The target is a DUF2622 domain-containing protein, or possibly one domain of it.

Target sequence: MAQFVTRVELLNASSDDYEKLHGEMKKRFFERNISGDDGKTYTLPTATYSIDSSLPIEEVRNSAVSAAAETGKVAWVITSGSTLSWSLPIEQ

Starting nanobody, numbered sequentially along the chain: QVQLVESGGGLVQVGGSLRLSCVVSGSDFSYAIMGWYRQAPGKRREMVADIYSDGRAIYAGSVKGRFTISRDNAKKTSYLQMNNVKPEDTGVYYCRLINNGVYWGQGTQVTVSS

All structures and outcomes here are computed, so every ranking reflects a prediction and no affinity has been measured.

The first mutant carries N100F in the binder's CDR3, and its predicted binding is essentially unchanged. Like the asparagine, the phenylalanine lies against target R61 and hydrogen-bonds to target N62 through its backbone, an interaction that needs no particular side chain. Binder N99 gains a hydrogen bond to N62, but the salt bridge from binder D50 to target R28 is lost, along with some packing on target E59 and E70. These changes may offset one another. The starting design remains the incumbent.

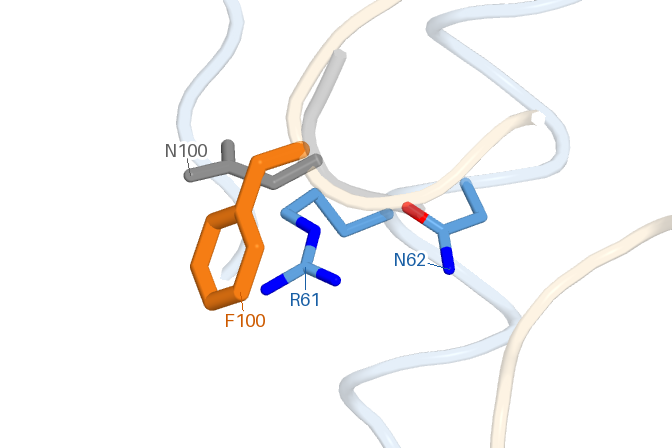
N100F beside target R61 and N62, with the old side chain in gray, the new one in orange and target residues in blue. Each close-up shows one of several predicted models, with close polar atoms joined by dashes; a bond that most other predictions lack is treated as absent in the text.

Combining I98V with N100F gives a far better predicted binder. V98 covers the same helical patch as the isoleucine, target N62, V65 and S66. F100 and N99 behave as in the previous mutant, but the losses seen there do not recur. Since N100F alone made little difference, the gain points to I98V, at least alongside F100. One methylene less may let the loop sit more comfortably against the helix. Both edits are carried forward in the new incumbent.

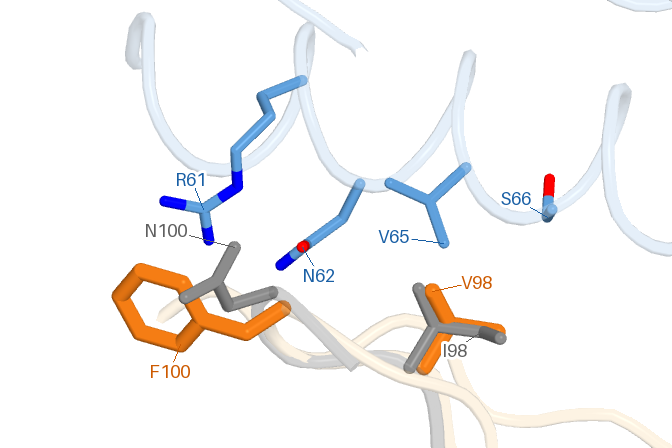
I98V and N100F with target R61, N62, V65 and S66.

With R56D in CDR2, computed binding goes down sharply. The arginine only grazes target S54 and L55, and the aspartate makes no lasting contact. Elsewhere, binder N99 loses its bond to target N62, while binder V102 settles against target A69. These small shifts hardly explain so large a drop. One possibility is that reversing the charge is unfavorable in a loop that faces the acidic target residue E59. R56 stays.

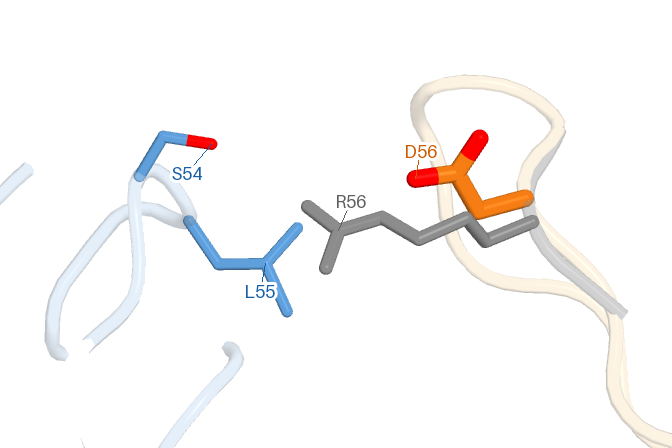
R56D with target S54 and L55.

The mutant pairing I33T in CDR1 with Y52Q in CDR2 ranks far worse. I33 rests on target E59, N62 and S63, which the smaller, polar threonine only brushes. Q52 preserves the tyrosine's contact with target L55 and its hydrogen bond to S63, but no longer packs on E59 or S63. New contacts from binder D54, R96 and V98 do not make up the difference. The edits cannot be separated, though together they suggest that this stretch of helix needs nonpolar coverage as well as hydrogen bonding.

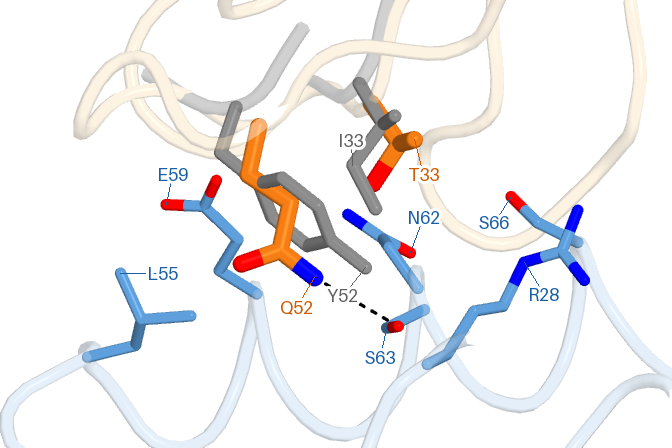
I33T and Y52Q with target L55, E59, N62, S63 and S66.

S53Y, in CDR2, is predicted to be highly damaging. The serine holds target E59 with hydrogen bonds from both its backbone and its hydroxyl, and the tyrosine keeps only the backbone bond. Binder D54 now lies close to the like-charged E59, while binder I33 and I58 lose their packing on target E59 and R28, respectively. A short hydroxyl side chain seems well placed to meet the carboxylate, whereas tyrosine probably carries its hydroxyl too far out and disturbs its neighbors.

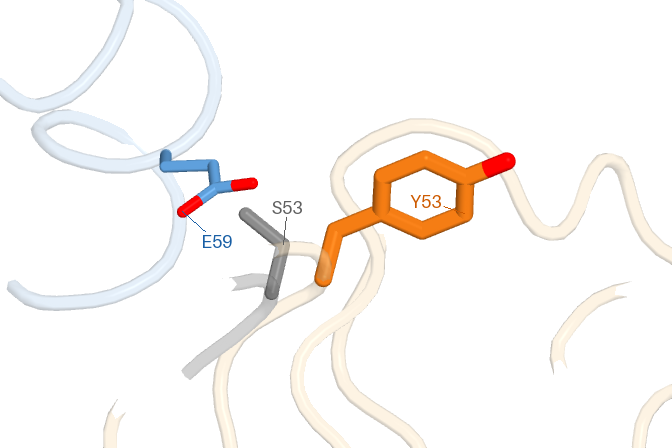
S53Y beside target E59.

Predicted binding is greatly reduced by D50N, also in CDR2. The aspartate forms a salt bridge with target R28, whereas the asparagine, similar in size but neutral, finds no stable partner. Packing of binder Y52 on target S63 and of binder I58 on R28 also disappears. The charge may help hold R28 where the rest of the loop can pack around it. The first mutant lost this bridge without an overall penalty, however, so the bridge alone may not account for the drop.

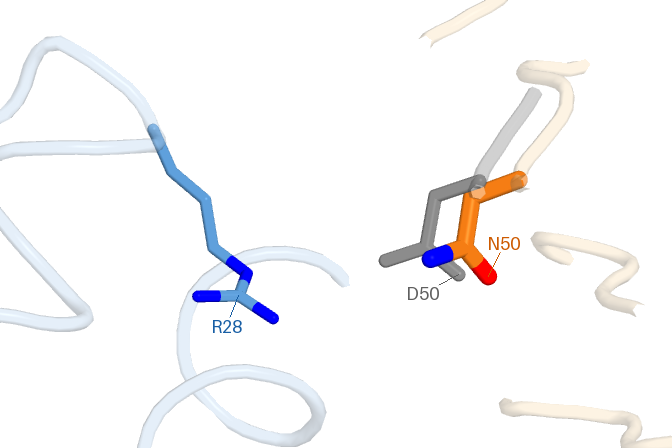
D50N beside target R28.

The CDR3 edit G101T ranks better than the incumbent. Glycine and threonine each make only glancing contact with target V65, and nothing else changes at the interface, so the contacts do not explain the gain. A β-branched residue allows fewer backbone conformations than glycine and might steady the loop. This mutant becomes the incumbent, carrying I98V, N100F and G101T.

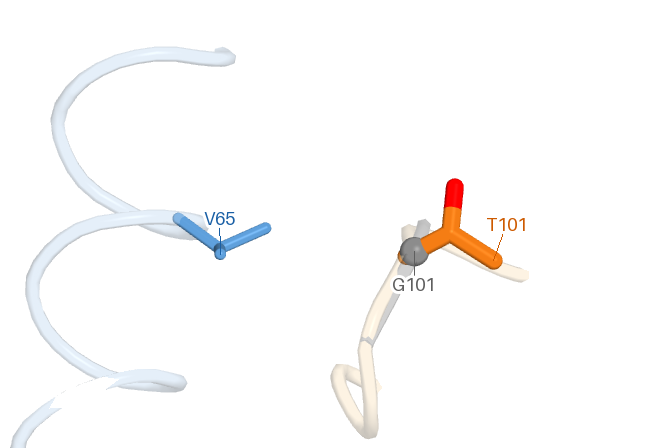
G101T beside target V65.

Computed binding goes down with R96W, at the base of CDR3. The arginine forms a salt bridge with target E70 and hydrogen-bonds to both the side chain and the backbone of target S66, although it also sits near the positive target R28. Tryptophan removes that charge conflict and leans on S66, but makes none of the polar bonds. The arginine's bonds appear to be worth more than the repulsion costs, and R96 is retained.

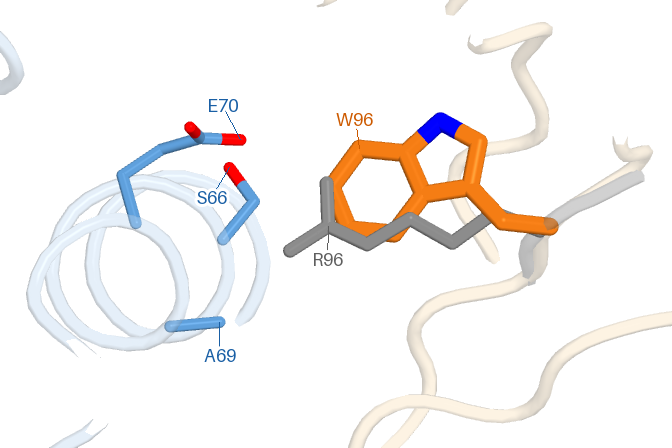
R96W with target S66, A69 and E70.

Two CDR3 edits, V98L and V102I, together make a much poorer predicted binder. L98 meets the same target residues as the valine, N62, V65 and S66. I102 remains peripheral, skimming target A69 but no longer V65. The clearer losses lie at target E70, which gives up both its salt bridge with binder R96 and its packing with binder framework residue Y37. Added bulk may shift the binder away from this end of the helix. That would fit the earlier advantage of valine at position 98, but either edit could be responsible.

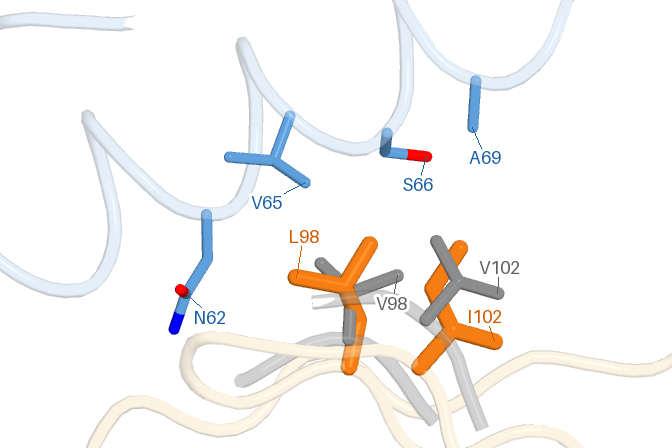
V98L and V102I with target N62, V65, S66 and A69.

The CDR1 pair S30D and I33A ranks far below the incumbent. S30 lightly touches target E59, while the aspartate, which shares that residue's charge, has no consistent contact. Alanine is too short to reproduce the packing of I33 on target E59, N62 and S63, and only grazes S66. Binder Y31 also comes away from E59. Lost packing and charge repulsion are both plausible causes, and this mutant does not distinguish them.

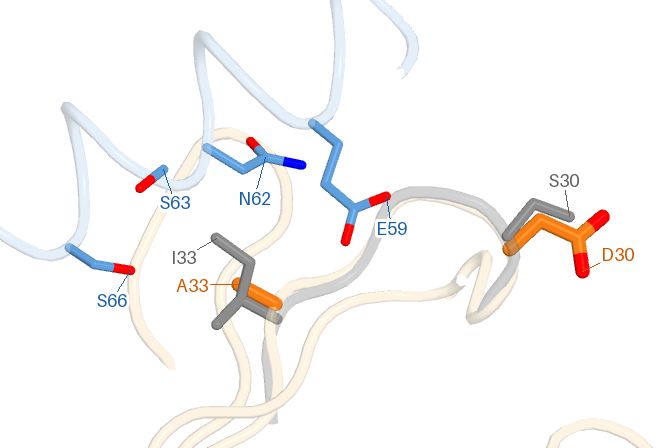
S30D and I33A with target E59, N62, S63 and S66.

When S53D and D54E are made together in CDR2, predicted binding is strongly reduced. The mutant cannot be placed on the target with confidence, so its contacts are unknown. In the incumbent, S53 hydrogen-bonds to target E59 and D54 rests on target L55. Aspartate at position 53 would replace a hydrogen-bond donor with a negative charge facing E59, and the longer glutamate could add to the repulsion, though neither edit is tested alone.

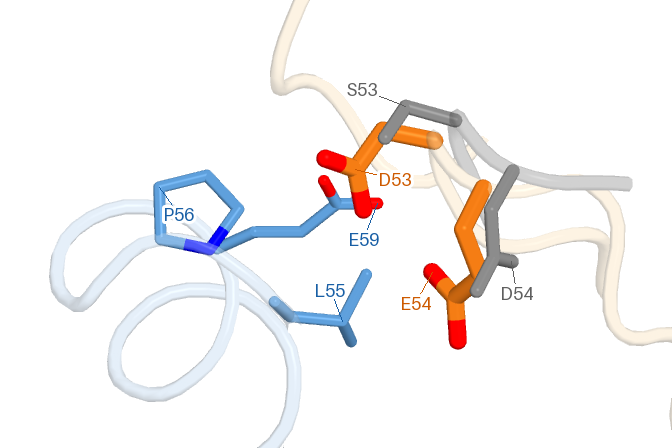
S53D and D54E laid onto the incumbent's pose, with target L55, P56 and E59.

D50I combined with V98M is predicted to be severely damaging. Here too, no reliable binding pose emerges. Isoleucine cannot replace the salt bridge from D50 to target R28, and methionine puts a longer chain where V98 fits against target N62, V65 and S66. Both concerns echo earlier mutants, but the loss cannot be divided between them.

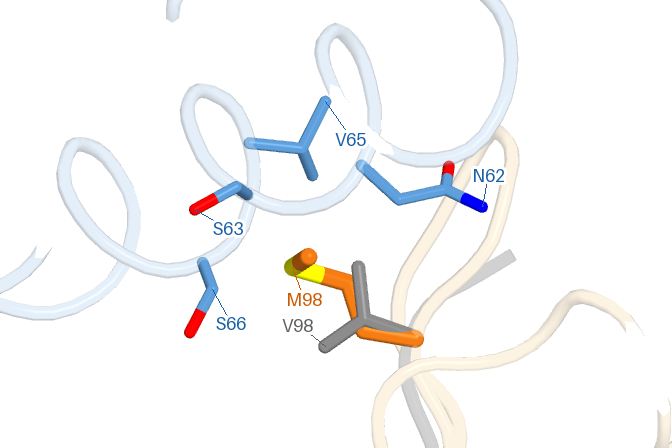
V98M laid onto the incumbent's pose, with target N62, S63, V65 and S66.

N99Q, in CDR3, is predicted to be tolerated, ranking about level with the incumbent. The asparagine hydrogen-bonds to target N62, while the longer glutamine only brushes it. This bond therefore seems to contribute little on its own, perhaps because water can satisfy the same amide groups. With nothing gained, N99 is kept.

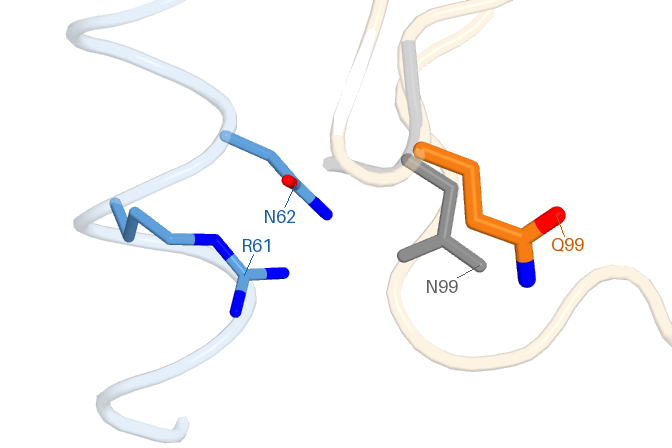
N99Q with target R61 and N62.

The mutant with S30V and R96F is a poorer predicted binder. V30, like the serine, makes only slight contact with target E59. F96 loses the arginine's salt bridge to target E70 and its hydrogen bonds to target S66, which the ring scarcely reaches. Binder R56 gains a hydrogen bond to target S54 and packing on target L55, without reversing the result. The resemblance to R96W suggests that position 96 is the main cause, although an effect of S30V is not excluded.

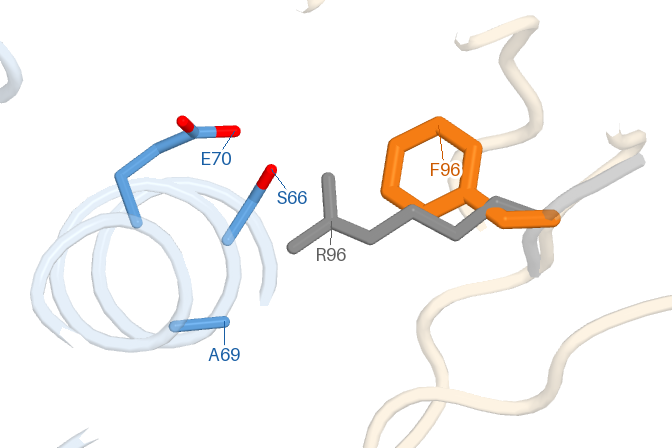
R96F with target S66, A69 and E70.

Introducing I33L and returning to isoleucine with V98I sends computed binding steeply down. The model offers no trustworthy pose from which to read new contacts. In the incumbent, I33 and V98 both press on the target helix and share N62. Even conservative edits, one moving a branch point and the other adding a methylene, may upset such a close fit. Isoleucine at 98 was compatible with a defined pose in the starting design, so I33L or the combination may be involved.

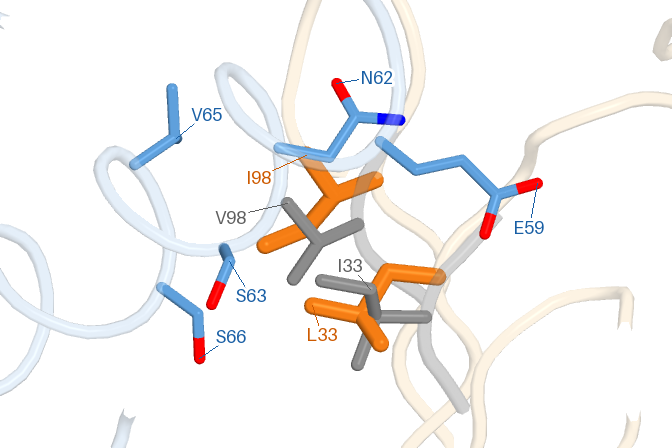
I33L and V98I laid onto the incumbent's pose, with target E59, N62, S63, V65 and S66.

With Y31V in CDR1 and F100L in CDR3, predicted binding is improved. V31 keeps the tyrosine's packing on target P56 and E58 and its backbone hydrogen bond to target N62, giving up only the contact with E59. L100 still lies against target R61 and bonds to N62 through its backbone, and binder N99 gains a hydrogen bond to R61. Neither site appears to need an aromatic ring, though the gain cannot be assigned to one edit. Both pass into the new incumbent.

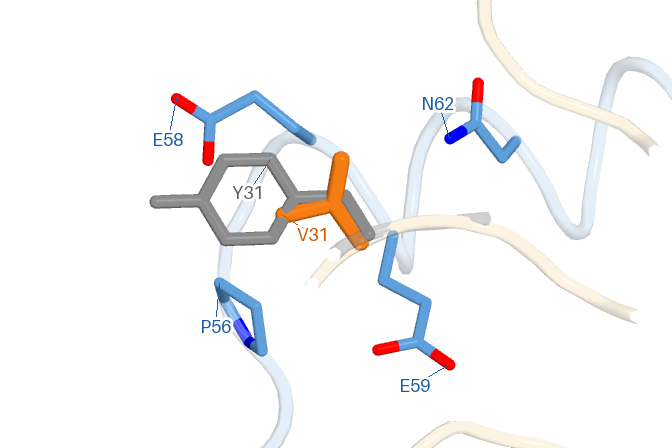
Y31V with target P56, E58, E59 and N62.

V31L together with D54L ranks much worse. L31 retains the packing on target E58 and the backbone bond to target N62, but loses target P56. L54 fails to keep the aspartate's contact with target L55, even though two leucines might seem a natural match. Binder I58 also leaves target R28, and binder N99 loses its bonds to target R61 and N62. Losses across all three loops suggest a shift in how the binder sits, which either edit could cause.

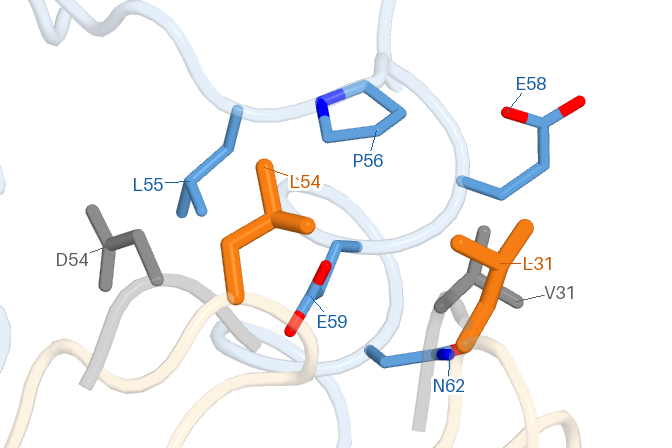
V31L and D54L with target L55, P56, E58, E59 and N62.

Predicted binding is reduced by the CDR2 pair D54F and I58W. F54 extends the aspartate's contact with target L55 to include target P56. W58 stays on target F29 but loses the isoleucine's packing on target R28. Binder D50 loses its salt bridge to R28, which also no longer lies near binder R96. The large indole may displace R28, at a cost that the extra packing at position 54 does not repay, although the two edits are not separated. The incumbent stands.

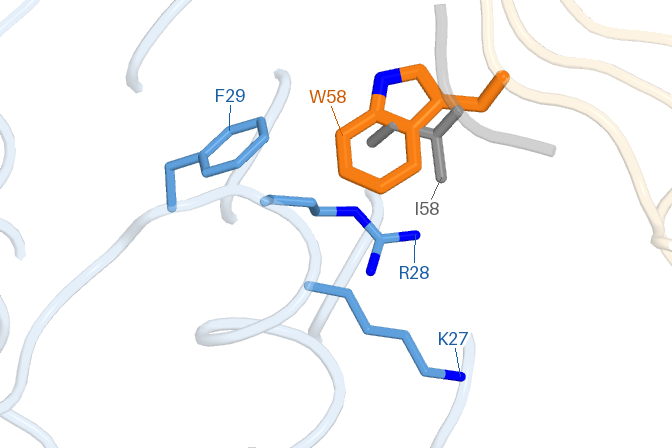
I58W with target K27, R28 and F29.

The best design overall is the Y31V and F100L mutant, which differs from the start by Y31V, I98V, N100L and G101T. It ranks far better than the starting nanobody, and its interface is predicted with confidence.

Final sequence: QVQLVESGGGLVQVGGSLRLSCVVSGSDFSVAIMGWYRQAPGKRREMVADIYSDGRAIYAGSVKGRFTISRDNAKKTSYLQMNNVKPEDTGVYYCRLVNLTVYWGQGTQVTVSS

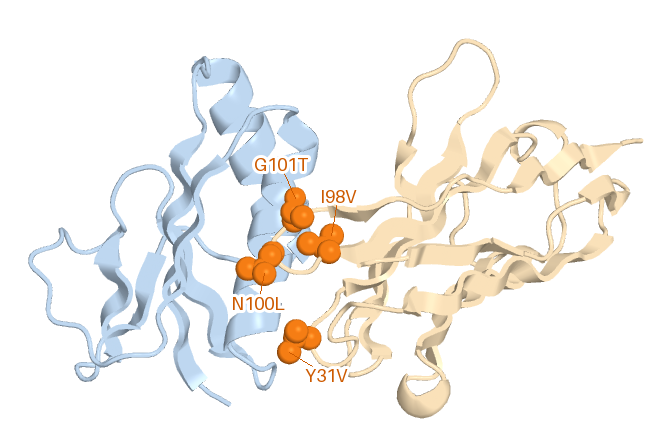
The final complex, with the target in pale blue, the binder in pale orange and the side chains that differ from the start as orange spheres.

The predictions favor a binder that fits closely along the target helix from E58 to E70, using mostly modest nonpolar side chains. Binder I33 covers target E59, N62 and S63, and V98 covers N62, V65 and S66. The best design also has V31 on target P56 and E58 and L100 on target R61, each with a backbone bond to N62. Binder Y52 supplies both a broad surface and a hydrogen bond at target S63. Threonine is preferred to glycine at binder position 101 despite little direct contact, and position 99 accepts either amide.

Around this packing, the predictions favor complementary partners for the target's charged residues. A small hydroxyl at binder position 53 meets target E59. An aspartate at 50 pairs with target R28, supported by I58 against R28 and F29. An arginine at 96 pairs with target E70 and bonds to S66, while binder Y37 adds a hydrogen bond to E70.

The predictions disfavor neutralizing D50, replacing R96 with an aromatic residue, enlarging S53 and making R56 acidic. On evidence from paired edits, it also appears best to avoid new negative charge near target E59, departures from I33 and Y52, side chains larger than valine at 98, and extra hydrophobic bulk at binder positions 54 and 58.